Scientist: The target is a DUF2220 domain-containing protein from Xanthomonas fragariae.

Target sequence: LAKLRGIAGPRSFASLSGLRAAPDRVRLRLLDPALRQHVGGLEDITAPIAQIAALHLPARRVLIVENHETGLACEALPGTVVLMARGYAIEYVRSIDWLRALPLYYWGDIDTHGLAILHRLRTYAPPTVAVLMDQATLEATPRSLWGHECEQHPEQRLDALNDEEQCLYAGLRSGRFGPSPRLEQERIAWDYAWPCIQAALAD

Starting minibinder: MEYLAEALEFALRILEELSGDTSGFSEAAQRKMRRVKREMIRKAERYLRRYEAQRRRLGRPDPEFVREIRAALREFRR

Computed backbone of the complex, before any changes:
Amino acid sequence: LAKLRGIAGPRSFASLSGLRAAPDRVRLRLLDPALRQHVGGLEDITAPIAQIAALHLPARRVLIVENHETGLACEALPGTVVLMARGYAIEYVRSIDWLRALPLYYWGDIDTHGLAILHRLRTYAPPTVAVLMDQATLEATPRSLWGHECEQHPEQRLDALNDEEQCLYAGLRSGRFGPSPRLEQERIAWDYAWPCIQAALAD
Amino acid sequence: MEYLAEALEFALRILEELSGDTSGFSEAAQRKMRRVKREMIRKAERYLRRYEAQRRRLGRPDPEFVREIRAALREFRR
């Protein structure tokens, strides 16, 4: 019974279970110990969107990171919740009112899709603040560690980007930084990244 | 009042981290970190002004603490 409804098995189970992907689960880390008392002392929670939406946390800000390993590397920060969300799955933020009511900070990969996700977040959660998604961060990492973006985002302009972000976006598309570059967030040196994250979140 | 004191403590810890040796970073990264440090000092100064105003409003000024924090922020400026 559990195999028919829960854990992904062969495609026949997905067909039998109602023909949709399982409801998205949200993973949060509570970086402030004071917040954990509101969830039984738990630091790291994974639960269905509806259960996360029902939480009553006196958080002061949310840091959204794309990479799971990066989210686990974050250290203690007052009032801070880390949300780990890959790619366009970030759309569930639209349905979680308490997240949208807080200052949101987004850290995605430096590539055209990462900036498109930032743009998308700002259409329903302004003003989301980008962290470590700037040209200085791209240039801080040796080019030997850069990857390749397989298929760039098709839009030429992303209207919710600020001037610096739009300049970076255009540069990524035009080949100014080489052909189709991608800087994955886990490639950024942590002793550069972590102080910059903390300073950005100290608002 | 707790939030402002906590925010000041947090800001000072961040400034200590930003004041570390950056000689191993690219020139662009060093410039960014200096900018981030300046912005963090400005944020800390705002927190301090709000803390001072709040203490005064409550009739419990703490001028020695304010002077100490202000001196620490001046030291970070270089």
């Amino acid at each position: 019974l559990a195999k028919l409804r829960g854990i992904a098995g062969p495609r026949s189970f997905a067909s039998l279970s109602g023909l949709r992907a399982a409801p998205d689960r949200v993973r949060l880390r509570l970086l402030d110990p004071a917040l954990r008392q509101h969830v039984g002392g738990l630091e790291d929670i994974t639960a269905p969107i509806a259960q996360i939406a029902a939480l009553h946390l006196p958080a002061r800000r949310v840091l959204i990171v794309e990479n799971h390993e990066t989210g686990l590397a974050c250290e203690a920060l007052p009032g801070t919740v880390v949300l780990m969300a890959r790619g366009y799955a970030i759309e569930y933020v639209r349905s979680i009112d308490w997240l949208r009511a807080l200052p949101l900070y987004y850290w995605g990969d430096i590539d055209t899709h990462g900036l498109a996700i930032l743009h998308r977040l700002r259409t329903y959660a302004p003003p989301t603040v980008a962290v470590l998604m700037d040209q200085a961060t791209l240039e801080a990492t040796p080019r030997s560690l850069w990857g390749h973006e397989c298929e760039q985002h098709p839009e030429q302009r992303l209207d919710a980007l600020n001037d610096e972000e739009q300049c970076l976006y255009a540069g990524l598309r035009s080949g100014r930084f080489g052909p189709s570059p991608r800087l994955e967030q886990e490639r950024i040196a942590w002793d550069y990244a972590w102080p910059c994250i903390q300073a950005a979140l100290a608002d | 009042m707790e939030y402002l004191a906590e925010a000041l403590e947090f800001a000072l810890r961040i400034l200590e981290e930003l004041s570390g040796d950056t000689s191993g970073f690219s020139e662009a990264a060093q410039r960014k970190m200096r900018r981030v440090k300046r912005e963090m000092i400005r944020k800390a100064e705002r927190y301090l002004r709000r803390y001072e105003a709040q203490r005064r409003r409550l009739g419990r000024p703490d001028p020695e603490f304010v002077r100490e924090i202000r001196a620490a922020l001046r030291e970070f400026r270089r």

Structures and binding outcomes here are all predictions from assessing modelled interfaces, not measurements.

What happens with methionine in place of Leu18, in the binder's first helix?

Colleague: Computed binding goes down. Both side chains rest against target Pro195, but binder Glu17 loses contact with that proline and binder Tyr3 with target Arg60, while binder Phe10 gains target Gln198. Flexible methionine may brace this patch less well. The starting design remains the template, the best so far, on which each replacement is made.

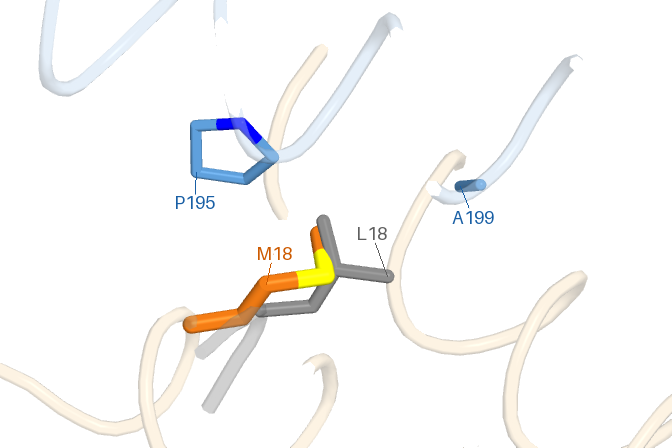
Methionine in place of binder Leu18 near target Pro195 and Ala199, with the old side chain gray, the new one orange and target residues blue. Only one of the repeated predictions is pictured each time, with dashes for its possible hydrogen bonds; a bond that most other predictions lack is treated as absent in the text.

Scientist: And alanine in place of Gly20, in the binder's loop?

Colleague: That is expected to enhance affinity. Neither residue keeps a steady contact with the target, although binder Val36 now meets target Cys196. Alanine restricts the backbone more than glycine, so it may help indirectly by steadying the loop. Ala20 joins the template.

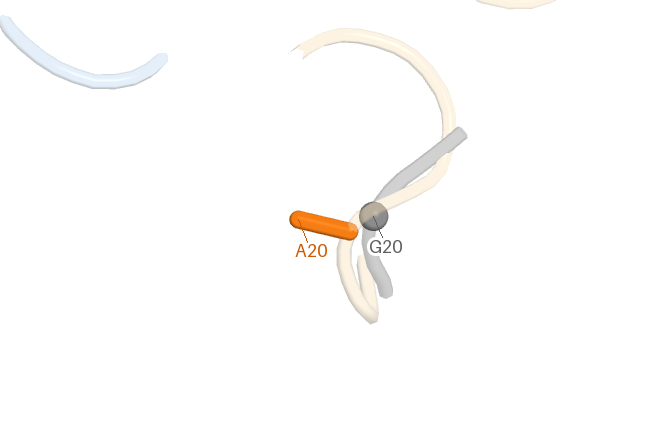
Alanine in place of binder Gly20, with no target residue near enough to show.

Scientist: What about leucine in place of Met33, in the binder's second helix?

Colleague: Computed binding is essentially unchanged. Leucine lies against target Tyr192 as methionine does, suggesting that either hydrophobic side chain can cover the ring. The template keeps Met33.

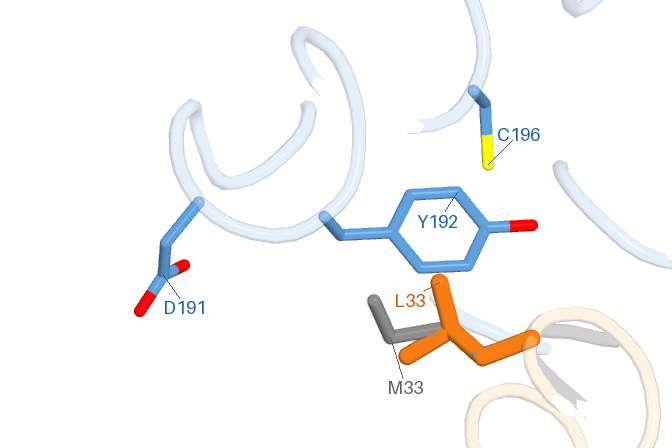
Leucine in place of binder Met33, near target Asp191, Tyr192 and Cys196.

Scientist: How does glutamine in place of Glu17, in the binder's first helix, fare?

Colleague: It comes out ahead in the prediction. Both residues touch target Pro195 and hydrogen-bond to target Gln198, so the contacts alone don't explain the gain. A neutral amide may be cheaper to shield from water than a charged carboxylate. Gln17 is carried forward alongside Ala20.

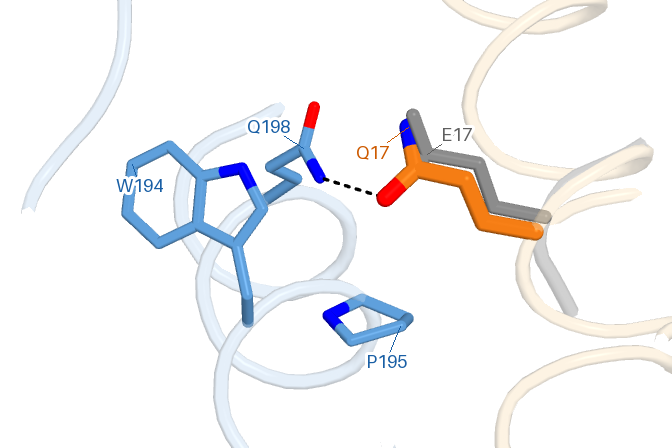
Glutamine in place of binder Glu17, near target Trp194, Pro195 and Gln198.

Scientist: Next door on the binder, what does asparagine in place of Leu18 do?

Colleague: It is expected to be a much weaker binder. Leucine sits against target Pro195, whereas the asparagine variant cannot be placed reliably, leaving its contacts unknown. A short polar side chain is probably a poor partner for proline's nonpolar ring. Leu18 stays.

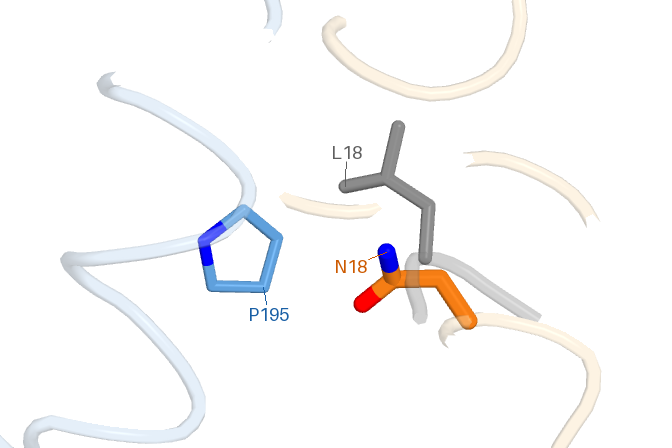
Asparagine in place of binder Leu18, overlaid on the earlier design's pose beside target Pro195.

Scientist: And isoleucine in place of the binder's Leu18?

Colleague: Computed binding goes down sharply. Leucine's contact with target Pro195 gives way to a mere brush with Pro195 and Ala199. Binder Phe10 gains target Ala202, but binder Val36 leaves target Cys196 and binder Lys32 loses a hydrogen bond to target Tyr192. Isoleucine is similarly hydrophobic but branches nearer the backbone, so shape seems to matter. The template is unchanged.

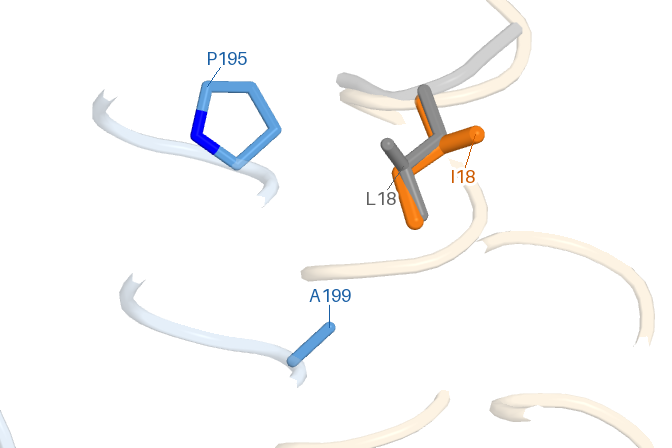
Isoleucine in place of binder Leu18, near target Pro195 and Ala199.

Scientist: What does leucine in place of binder Met33 do now that Gln17 is present?

Colleague: Again it comes out about level in the prediction. The contact with target Tyr192 persists, although binder Lys32 loses its hydrogen bond to that tyrosine. Met33 remains.

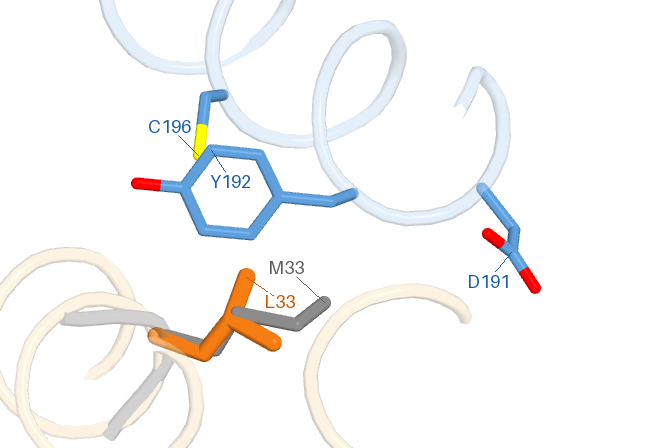
Leucine in place of binder Met33 on the Gln17 template, near target Asp191, Tyr192 and Cys196.

Scientist: Take tyrosine in place of Phe10, in the binder's first helix.

Colleague: That is expected to leave affinity about the same. Either ring nestles against target Leu77, Pro78 and Gln198. The hydroxyl adds a hydrogen bond to Gln198, while binder Glu6 loses its salt bridge with target Arg60, and the two changes may offset each other. The template keeps Phe10.

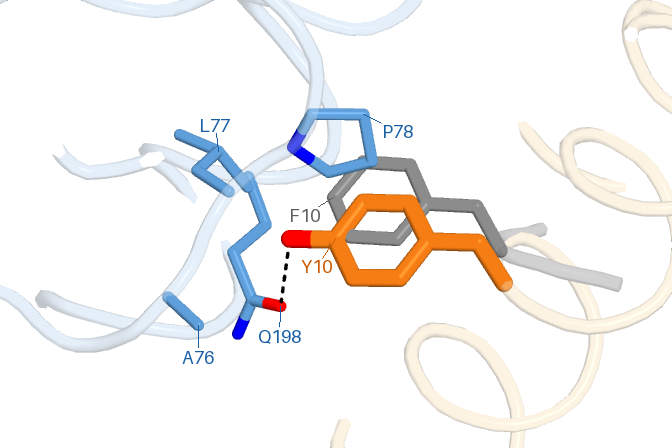
Tyrosine in place of binder Phe10, near target Ala76, Leu77, Pro78 and Gln198.

Scientist: One turn along that binder helix, what about phenylalanine in place of Ile14?

Colleague: It comes out far behind in the prediction. Isoleucine fits against target Gln198 and Ala199, but with phenylalanine the modelled arrangement is too uncertain to assign contacts. The ring may be too bulky to fit between the helices. Ile14 stays.

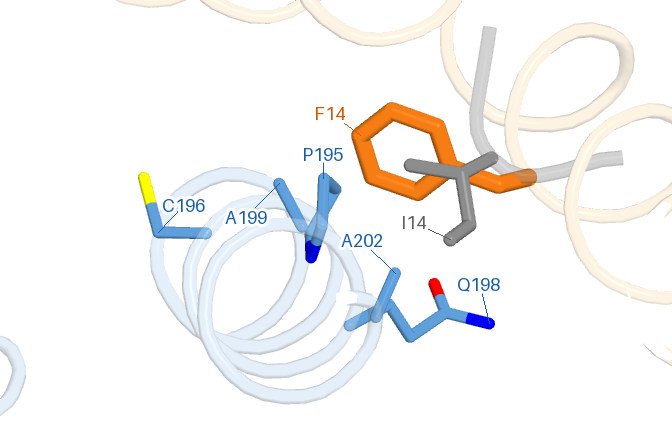
Phenylalanine in place of binder Ile14, near target Pro195, Cys196, Gln198, Ala199 and Ala202.

Scientist: What follows from tyrosine in place of Ala29, early in the binder's second helix?

Colleague: It is expected to reduce affinity greatly. Tyrosine retains alanine's contacts with target Ala140 and Tyr192 and even hydrogen-bonds to target Thr141. However, binder Ala28 shifts from target Glu139 to Ala140, binder Lys32 leaves target Ala136, and binder Glu6 leaves target Pro78. The large ring plausibly pushes the helix out of position, so the template keeps Ala29.

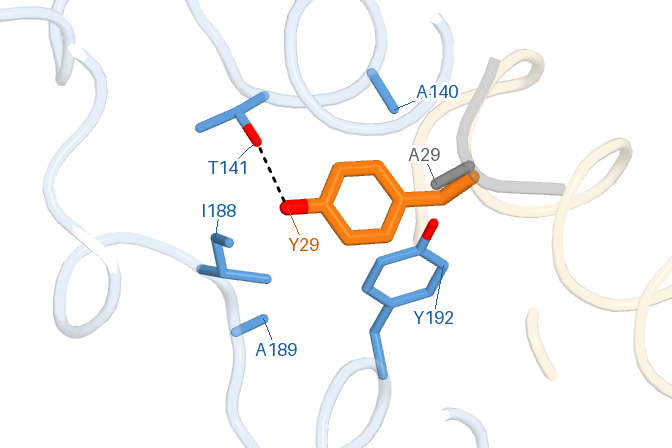
Tyrosine in place of binder Ala29, near target Ala140, Thr141, Ile188, Ala189 and Tyr192.

Scientist: And tyrosine in place of Lys32, on the same binder helix?

Colleague: This is expected to be a weaker binder. Lysine forms a salt bridge with target Asp134 and hydrogen bonds to target Thr137 and Tyr192. Tyrosine still touches target Ala136 and Tyr192 and adds Cys196, but those polar links vanish. Extra nonpolar contact apparently cannot make up for them. Lys32 stays for the next round.

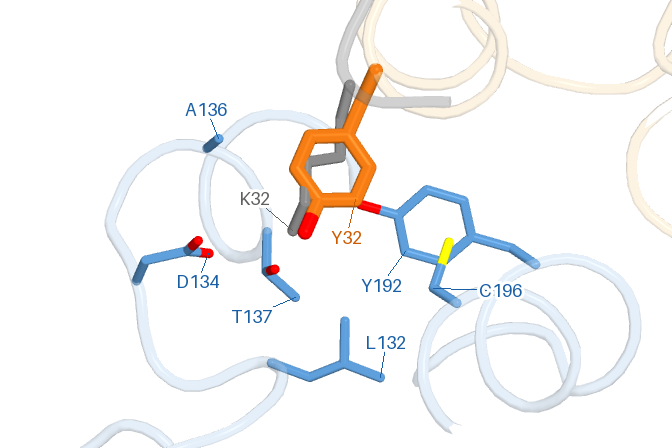
Tyrosine in place of binder Lys32, near target Leu132, Asp134, Ala136, Thr137, Tyr192 and Cys196.

Scientist: Further along the binder's second helix, what about arginine in place of Lys43?

Colleague: Computed binding goes down steeply. Arginine preserves lysine's hydrogen bonds to the backbone of target Ala199 and Ala202 and also touches target Asp203, so the local contacts don't explain the drop. Elsewhere, binder Phe10 trades target Gln198 for Ala202, and binder Glu6 and Val36 lose target Pro78 and Cys196, respectively. Accommodating the broader tip may shift the whole binder. The template retains Lys43.

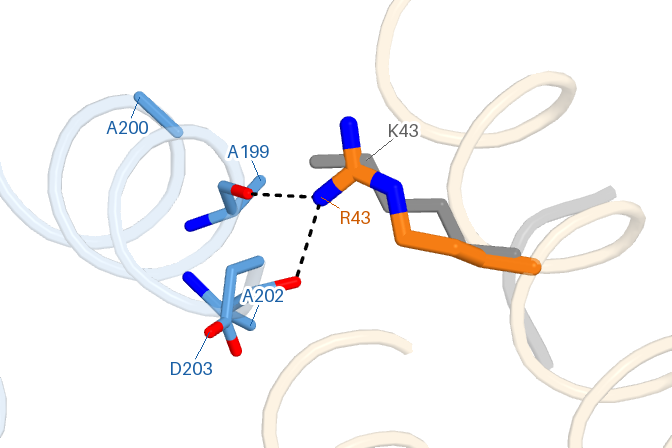
Arginine in place of binder Lys43, near target Ala199, Ala200, Ala202 and Asp203.

Scientist: How about alanine in place of Val36, also in that binder helix?

Colleague: It comes out behind in the prediction. Valine reaches target Cys196, whereas alanine only grazes target Ala199. Binder Lys43 gains a contact with target Ala202, but several others go, including binder Lys32's hydrogen bond to target Thr137. The smaller side chain probably leaves a gap. Val36 is kept.

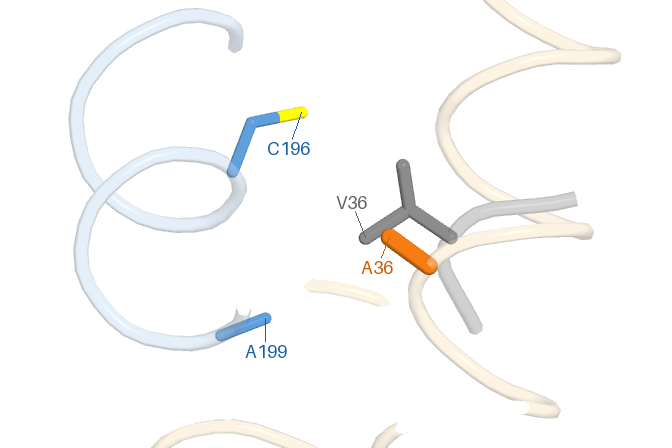
Alanine in place of binder Val36, near target Cys196 and Ala199.

Scientist: And methionine in place of the neighbouring binder residue, Arg35?

Colleague: Computed binding hardly moves. Arginine only skims target Asp134 and Ala136, and methionine makes no lasting contact, so this position seems peripheral. Binder Lys32 loses its hydrogen bonds to target Thr137 and Tyr192, with little net effect. The template keeps Arg35.

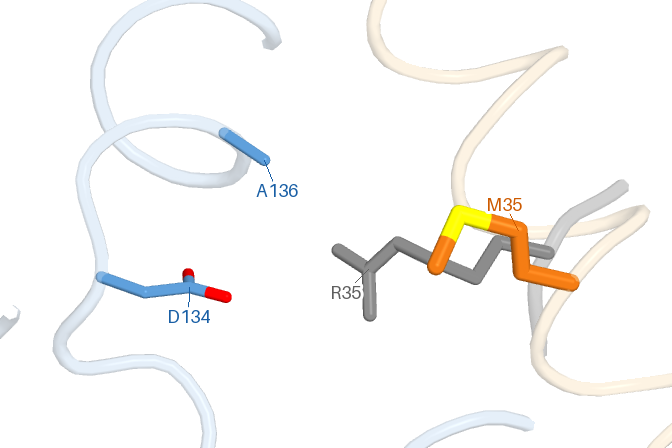
Methionine in place of binder Arg35, near target Asp134 and Ala136.

Scientist: What happens with tyrosine in place of the binder's Lys43?

Colleague: That is expected to be a far weaker binder. Tyrosine leans on target Ala202 and Asp203 without lysine's backbone hydrogen bonds. Binder Glu6 also loses target Arg60 and Pro78, and binder Phe10 again trades target Gln198 for Ala202. Since arginine keeps the hydrogen bonds and also suffers, lysine's slender shape may be what suits this spot. It stays.

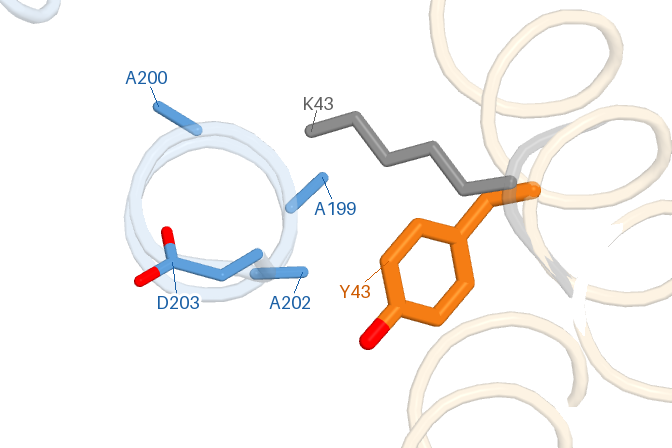
Tyrosine in place of binder Lys43, near target Ala199, Ala200, Ala202 and Asp203.

Scientist: Back on the binder's first helix, what about tryptophan in place of Gln17?

Colleague: It is expected to reduce affinity substantially. Tryptophan keeps target Pro195 and reaches Asp191, but gives up the hydrogen bond to target Gln198 that both glutamine and glutamate make. The binder's Glu6 salt bridge and Lys32 hydrogen bond to target Tyr192 also disappear. A modest polar side chain seems to suit this site better, and Gln17 remains.

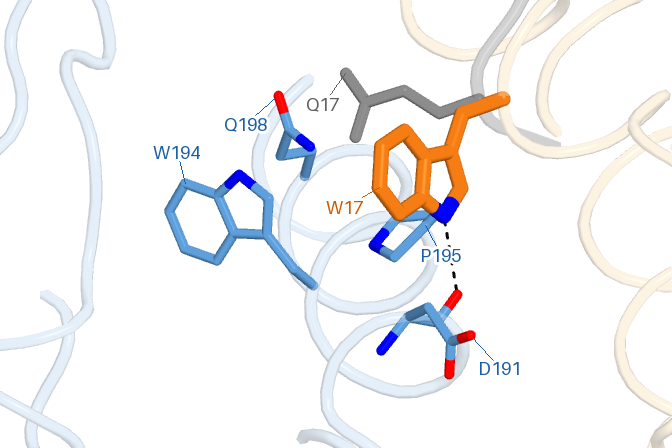
Tryptophan in place of binder Gln17, near target Asp191, Trp194, Pro195 and Gln198.

Scientist: And phenylalanine in place of the binder's Leu18?

Colleague: Computed binding goes down. The ring still meets target Pro195, but binder Glu6 loses its salt bridge and binder Phe10 moves from target Gln198 to Ala202. Phenylalanine and methionine both keep the proline contact and cost less than isoleucine or asparagine, suggesting that this contact matters and leucine fits it best. The template is unchanged.

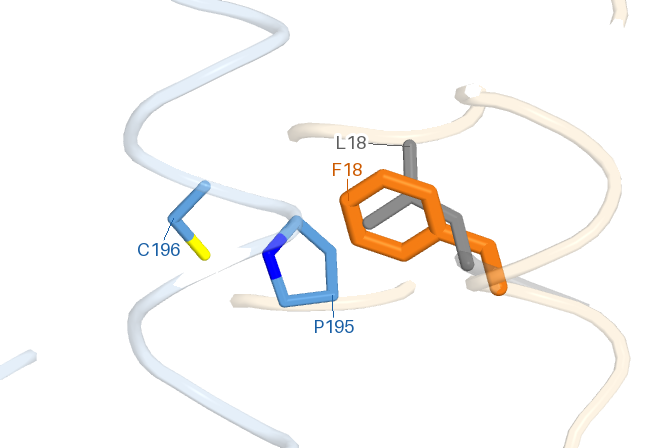
Phenylalanine in place of binder Leu18, near target Pro195 and Cys196.

Scientist: What does arginine in place of binder Lys32 do?

Colleague: It is expected to enhance affinity. Arginine keeps the salt bridge with target Asp134, the contacts with target Ala136 and Tyr192, and the hydrogen bonds to target Thr137 and Tyr192. With the same partners, the reason is uncertain, but its broad, charged tip may serve several at once with better geometry. Arg32 enters the template.

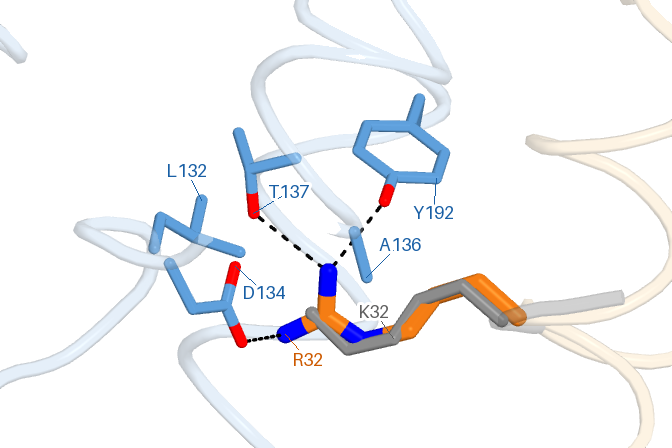
Arginine in place of binder Lys32, near target Leu132, Asp134, Ala136, Thr137 and Tyr192.

Scientist: Which design is best overall?

Colleague: The one carrying Gln17, Ala20 and Arg32. It comes out far ahead of the starting design in the prediction, with a confidently modelled interface.

Final sequence: MEYLAEALEFALRILEQLSADTSGFSEAAQRRMRRVKREMIRKAERYLRRYEAQRRRLGRPDPEFVREIRAALREFRR

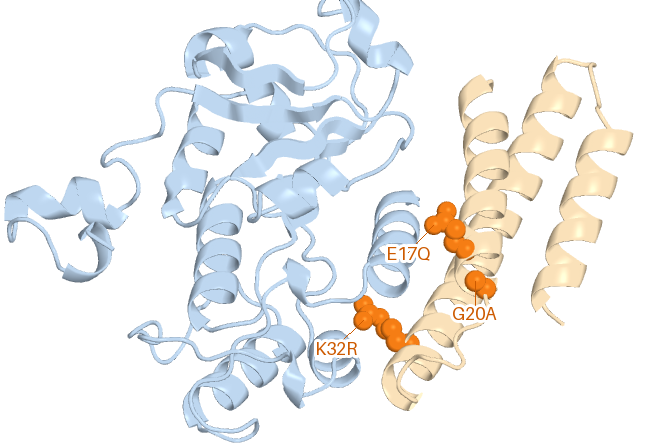
The final complex, with the target pale blue, the binder pale orange and side chains that differ from the start as orange spheres.

Scientist: So what does this target want from a binder?

Colleague: The predictions favor closely fitted hydrophobic side chains along the target helix running from Asp191 to Ala202. Binder Ile14 meets target Gln198 and Ala199, binder Leu18 covers target Pro195, and binder Val36 reaches target Cys196. Against target Tyr192, binder position 29 favors small alanine, while position 33 accepts methionine or leucine. Binder position 10 takes phenylalanine or tyrosine beside target Leu77 and Pro78.

Around these, the predictions favor particular polar partners on the binder: glutamine at 17 for target Gln198, arginine at 32 for target Asp134, Thr137 and Tyr192, and lysine at 43 for the backbone near target Ala199. Alanine is preferred to glycine at binder position 20, without touching the target.

On the binder, they argue against aromatic replacements at 14, 17, 18, 29, 32 and 43, against methionine, isoleucine or asparagine at 18, and against shrinking Val36. Even similar chemistry needs the appropriate shape, since arginine raises predicted affinity at 32 and lowers it sharply at 43.